User: Here is an antibody Fv designed against a pentapeptide repeat-containing protein from an unclassified Synechococcus.

Target: IEANLSQANLIWANLSGANLSGANLSGANLSGADLSRADLRGANLRGAKLGGTNLKGANLWGAKLSPGWDQFADLKGAILPDGAIHP

Starting design: VH: QVQLQESGPGLVKPSETLSLTCTVSGYSISSFGYWGWIRQPPGKGLEWIGSINFLGFTDYNPSLKTRVTISVDTSKNQFSLKLSSVTAADTAVYYCARNPGHFSRSSGVIIDVYDIWGQGTMVTVSS VL: QSALTQPPSASGSPGQSVTISCTGTSSDIGGGYYVSWYQQHPGKAPKLMIYEDSKRPSGVPDRFSGSKSGNTASLTVSGLQAEDEADYYCSSDSIDEGLVFGGGTKLTVL

A model of the two together, with the target as the first chain:
């Protein structure tokens, strides 16, 4: 889905398994959100807040993000923006 | 070796749609990479228009977003630009270019850089 | 104006060093986004000279170097040669505008 969620407040949202491919999530607050197994391929996540976000098994292939986005999120099994799988 | 070549009409009337195609050789457009359009008005600087990634998702300059469509045709190994409702301000050399998608582990992001450019095509908007 | 600020011109004599600045904000360079530099001779497509702040593509001489501190990136051209006379553009990704370019610097070799 190519939804426009720019600047959205999604703190603690349950988005597990959601289809967010191509979505505009620029500037969205996803702190504490559950994005486990979400499809985020090609999503625009520039400026998104991802502290405490569950990204286990999420697919971020081709996503655009801000530097340092991955330091505080749980990424086990996630597909990273370059296509590699996070251990 | 990877080569990019722009094609399309060099003259477009005001209010019509500018339409360009970039043909990619030596690399599959669906494999890996991000495919961009950049323009340069005569005597002026570079302006990024947008890109389409290897999965078909787009990223557009917000100042142009309402008028821009970038699309891919994987069967022809091509990507295209449409810019609607053109005015004289849209007169420029239009370049297509490749971002190879290098990933920085230290920052966690894909590096936004264009390493291979087409030679450019001049598009004039004139009544 | 452009999102990244460059001086409109720079000059130096053959053999000297010239530094071109590129200043942004916390939404681009200052936010940790990587800077690239492009060289453009008249009538030609831009050529990538520096990426990831300081890395050179294959074939670019080591007299071209890049650095970044805070909101400002710099391109230094040492051992200046006549063929270095060109326009130079910096670029960075940005939170609100996507990829942005500086306004360009015309480098003249005296």

How does it sit?

Model: Mostly on the target's loops. Heavy CDR-H2 covers target Trp61 and Arg41, while CDR-H3 follows Leu65 to Trp69 and reaches Pro81 and Asp82. Heavy Asp59, heavy Asp112 and light Asp93 form salt bridges to a basic patch, target Arg46 and Lys64. Numbering is sequential along each chain. All structures and binding outcomes here are computed, not measured.

User: How would you describe the impact of heavy F32Y on binding?

Model: Negligible, by prediction. In CDR-H1, either ring rests against target Asp82, and the added hydroxyl finds no partner. Heavy Asp59 loses its salt bridge to target Lys64 at no evident cost. The parent sequence keeps Phe32.

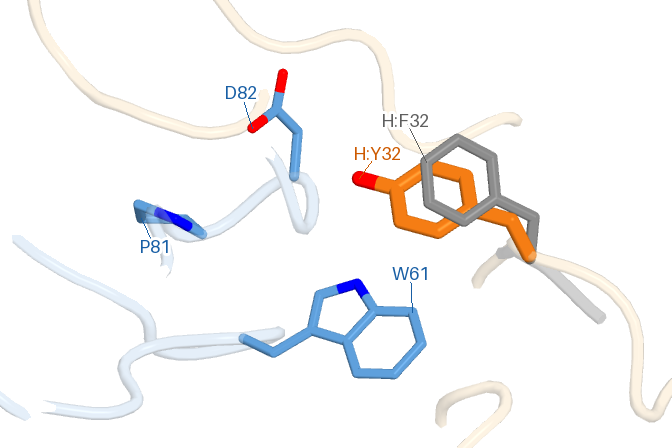
Heavy F32Y beside target Trp61, Pro81 and Asp82, with the old side chain gray, the new one orange and target residues blue. Here and below, any dashes link polar atoms that lie close in one sampled model; a bond that most other predictions lack is treated as absent in the text.

User: True or false: with heavy L55P, the binder no longer binds as well as the parent sequence.

Model: False; it is predicted to bind about as well. Leu55 in CDR-H2 touches target Arg41 and Trp61. The more compact proline reaches only Trp61, suggesting that the Arg41 contact is dispensable. Leu55 stays.

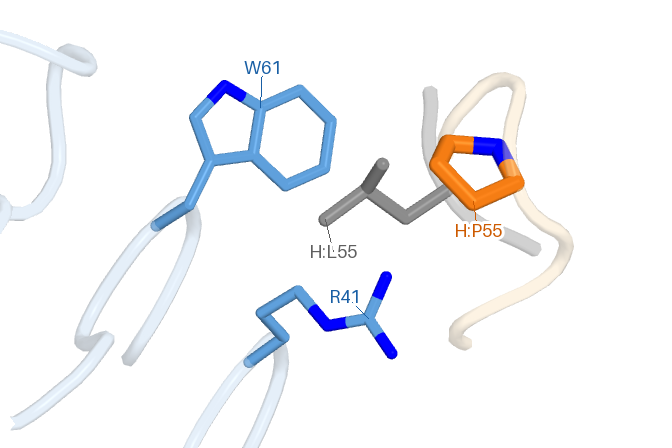
Heavy L55P with target Arg41 and Trp61.

User: Is heavy G108M harmful or helpful?

Model: Helpful, the predictions say. Gly108 in CDR-H3 offers only a backbone hydrogen bond to target Trp69. Methionine keeps it and lays a flexible, nonpolar side chain against target Trp69, Asp70 and Leu80. Burying that surface probably explains the gain, though contacts also shift in CDR-H1 and CDR-H2. This variant becomes the parent sequence.

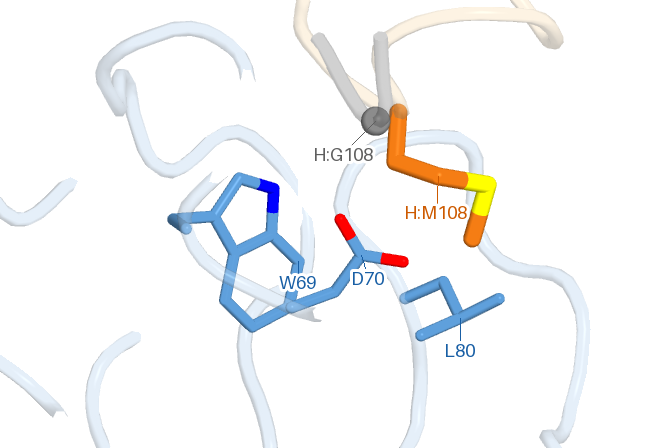
Heavy G108M with target Trp69, Asp70 and Leu80.

User: Does heavy N53F + light I95D disrupt association with the target?

Model: No, association is predicted to improve. In CDR-H2, Asn53 only grazes target Gly42, whereas phenylalanine covers Gly42, Trp61 and Gly62; glycines leave room for a ring to lie close. In CDR-L3, Asp95 keeps isoleucine's contact with target Gly47 and adds a hydrogen bond to Ser66. Either mutation could be responsible, and both are carried forward.

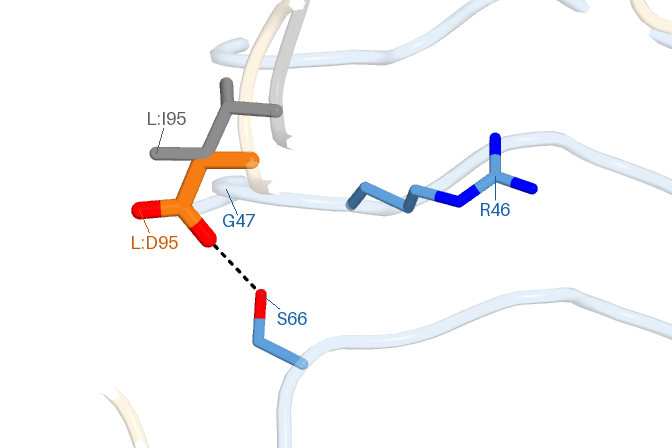
Light I95D with target Arg46, Gly47 and Ser66.

User: What impact does heavy F57Q have?

Model: A positive one, as modelled. Phe57 in CDR-H2 lies against target Glu2, Ser21, Gly22 and Arg41. Glutamine gives up Glu2 but hydrogen-bonds to Ser21 and touches Gly22, Arg41 and Gly42. An amide plausibly suits this polar surface better than a phenyl ring. Gln57 joins the parent sequence.

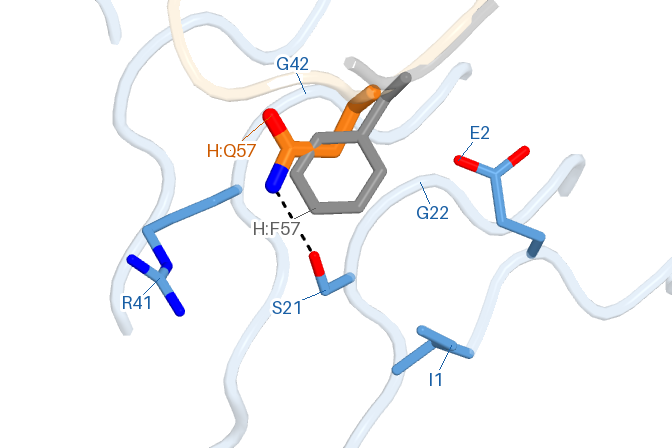
Heavy F57Q with target Glu2, Ser21, Gly22, Arg41 and Gly42.

User: True or false: heavy F54L + light D93Q binds less well than the parent sequence.

Model: True, according to the prediction. Leu54 in CDR-H2 still meets target Trp61, but without an aromatic face. In CDR-L3, Gln93 trades aspartate's salt bridge with target Arg46 for a hydrogen bond. Either change could cost something, and neither is kept.

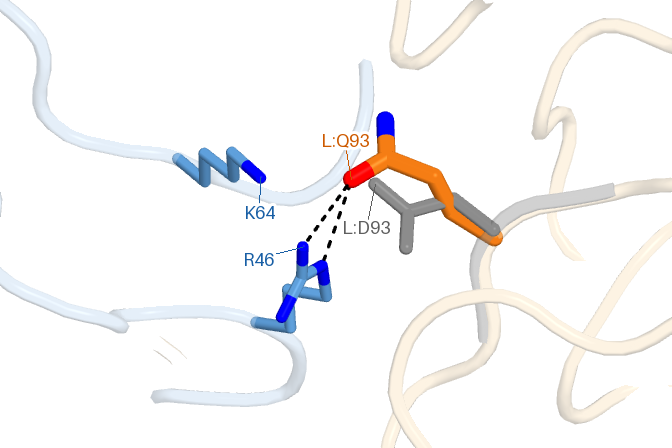
Light D93Q with target Arg46 and Lys64.

User: Is heavy F54V helpful or harmful?

Model: Harmful, by computation. Phenylalanine leans on target Trp61, while valine makes no lasting contact with the target. The position seems to need enough reach to meet the indole ring, so Phe54 remains.

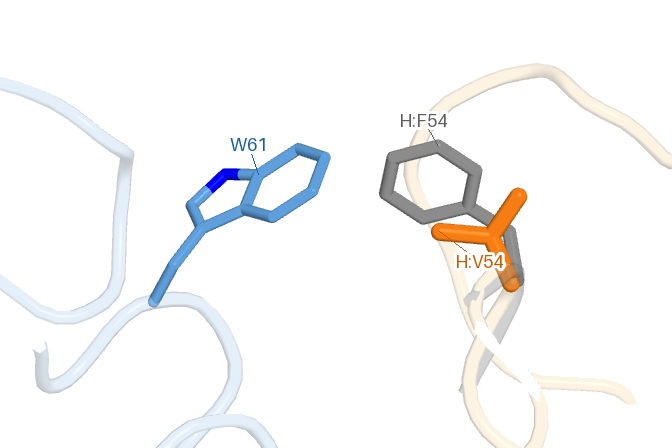
Heavy F54V with target Trp61.

User: Does heavy I110E disrupt association?

Model: Yes, it is predicted to. At this CDR-H3 position both side chains touch target Lys64 and Pro81, but glutamate gains no salt bridge, and neighbouring heavy Val109 loses target Ser66 and Pro67. A charge may fit poorly against proline and near target Asp82. Ile110 stays.

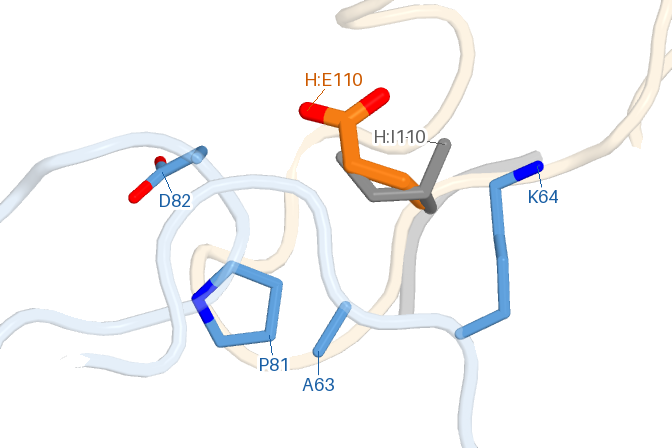
Heavy I110E with target Ala63, Lys64, Pro81 and Asp82.

User: How would you describe the impact of heavy Y34F?

Model: The predicted impact is negligible. The CDR-H1 ring still sits on target Gly62 and Lys64, losing only the hydrogen bond to the Gly62 backbone. That bond apparently adds little, perhaps because water can serve instead. The parent sequence keeps Tyr34.

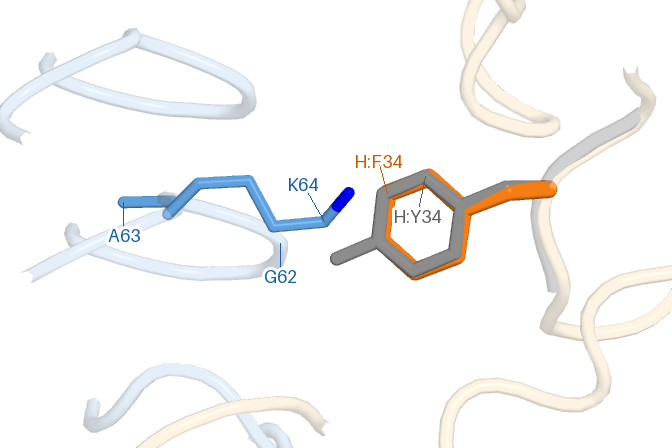
Heavy Y34F with target Gly62, Ala63 and Lys64.

User: True or false: with heavy D59V + D112Y, the binder no longer binds as well.

Model: True; predicted binding is far weaker. In the parent sequence, Asp59 in CDR-H2 and Asp112 in CDR-H3 each form salt bridges with both target Arg46 and Lys64. Their uncharged replacements only brush Arg46, and nearby packing loosens too. Leaving the basic patch short of partners is the likely cause, though each mutation's share is unknown. Both aspartates stay.

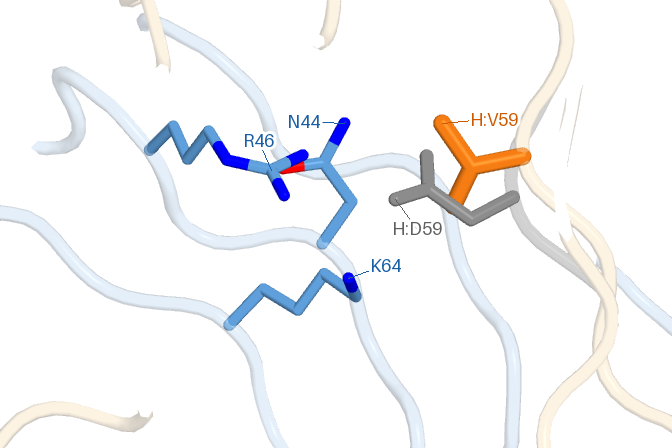
Heavy D59V with target Asn44, Arg46 and Lys64.

User: Is heavy R105E + S107Y harmful or helpful?

Model: It is expected to be harmful. Both lie in CDR-H3. Arg105 forms a salt bridge with target Asp82, whereas like-charged glutamate holds no stable contact. Tyr107 repeats serine's contact with target Pro67 and its backbone hydrogen bond to Gly68, while heavy Val109 loses target Ser66 and Pro67. Charge reversal or added bulk could be responsible, and neither mutation is kept.

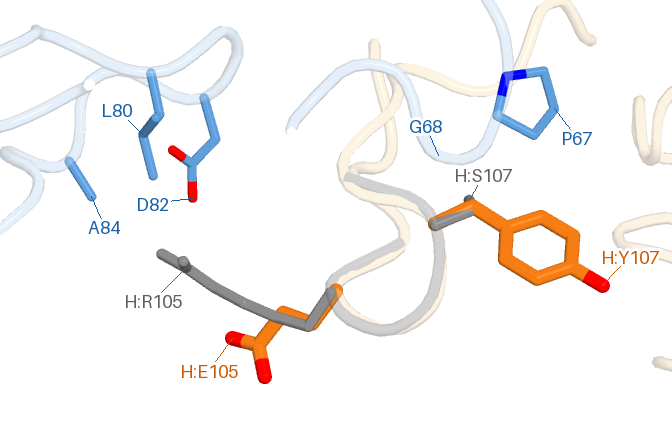
Heavy R105E + S107Y with target Pro67, Gly68, Leu80, Asp82 and Ala84.

User: Does heavy L55Q disrupt association?

Model: No, modelled association is essentially unaffected. Glutamine keeps leucine's contact with target Trp61 and adds a hydrogen bond to Arg41, while heavy Arg105 loses its salt bridge to target Asp82. These may offset each other, or both may matter little. With proline also tolerated, position 55 looks permissive. Leu55 remains.

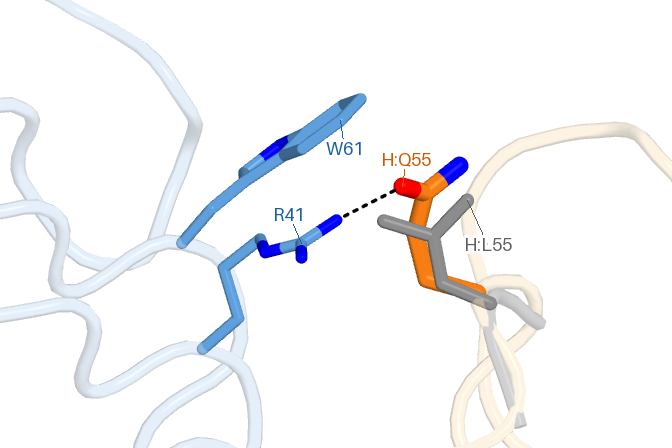
Heavy L55Q with target Arg41 and Trp61.

User: What is the impact of heavy M108G + light D95I?

Model: Negative, by prediction. Both restore starting residues. Gly108 keeps the backbone hydrogen bond to target Trp69 but gives up the packing on Trp69, Asp70 and Leu80. Ile95 touches target Gly47, which is all that Asp95 now does, though adjacent light Asp96 loses a hydrogen bond to target Gln7. The result fits methionine's earlier benefit on its own, but leaves the role of Asp95 unsettled. Met108 and Asp95 stay.

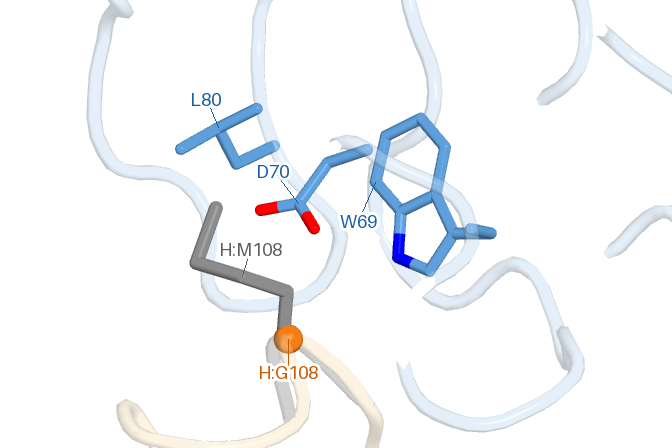
Heavy M108G with target Trp69, Asp70 and Leu80.

User: True or false: heavy V109Y binds less well than the parent sequence.

Model: False; computed binding is about the same. Val109 in CDR-H3 lies along target Leu65, Ser66 and Pro67, while tyrosine touches only Pro67. The light chain also loses its hydrogen bond to target Gln7. The contacts don't explain why these losses are tolerated. Val109 is retained.

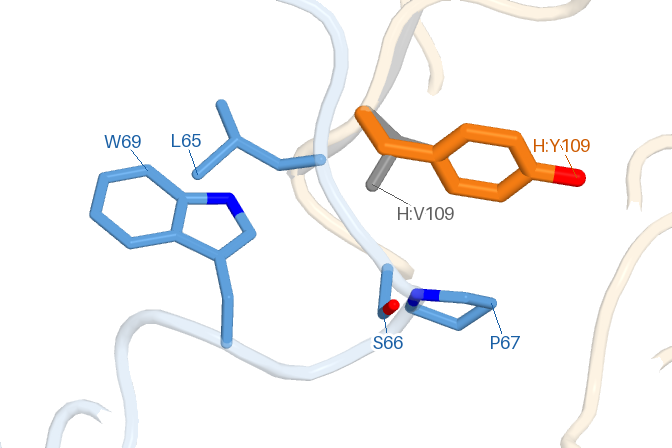
Heavy V109Y with target Leu65, Ser66, Pro67 and Trp69.

User: Is heavy F54Y + D112Y helpful or harmful?

Model: Very harmful, in the predictions. Tyr54 preserves the aromatic contact with target Trp61. Tyr112 only skims target Arg46 and Lys64, where aspartate makes salt bridges, and heavy Tyr34 and Ile110 lose Lys64 as well. Both variants containing D112Y fall sharply, which points to that mutation, although it never appears alone. The parent sequence is unchanged.

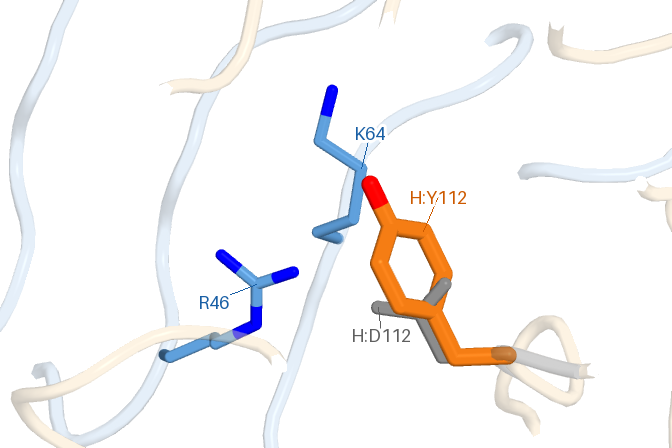
Heavy D112Y with target Arg46 and Lys64.

User: Which design is best overall?

Model: The one carrying heavy N53F + F57Q + G108M + light I95D. It is predicted to bind far better than the starting design, with a confidently modelled interface.

Sequence: VH: QVQLQESGPGLVKPSETLSLTCTVSGYSISSFGYWGWIRQPPGKGLEWIGSIFFLGQTDYNPSLKTRVTISVDTSKNQFSLKLSSVTAADTAVYYCARNPGHFSRSSMVIIDVYDIWGQGTMVTVSS VL: QSALTQPPSASGSPGQSVTISCTGTSSDIGGGYYVSWYQQHPGKAPKLMIYEDSKRPSGVPDRFSGSKSGNTASLTVSGLQAEDEADYYCSSDSDDEGLVFGGGTKLTVL

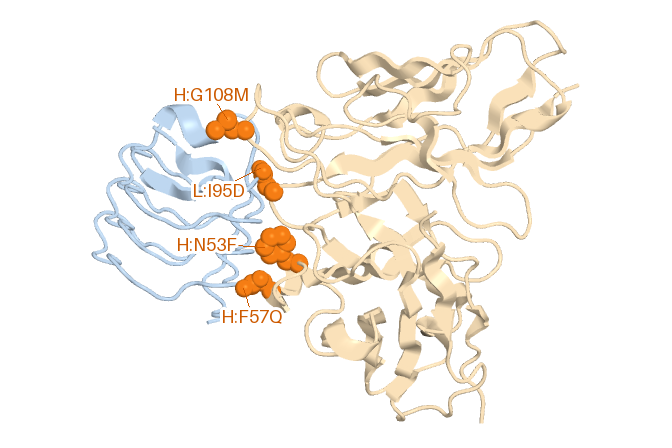
The whole complex, with the target pale blue, the binder pale orange and side chains that differ from the start as orange spheres.

User: What does this target want from a binder?

Model: The predictions favor acidic partners for target Arg46 and Lys64, supplied by heavy Asp112, heavy Asp59 and light Asp93, although none is changed in isolation. They favor aromatic rings around target Trp61, from heavy Phe54 and possibly Phe53. A long nonpolar side chain at heavy 108 suits target Trp69 and Leu80, isoleucine at heavy 110 suits Pro81, and a hydrogen-bonding amide at heavy 57 suits Ser21.

Heavy 32, 34, 55 and 109 tolerate the replacements tried, without gain. The predictions argue against shrinking heavy 54, putting glutamate at heavy 110, combining an acid at heavy 105 with a bulky 107 and, above all, removing the aspartates that face the basic patch.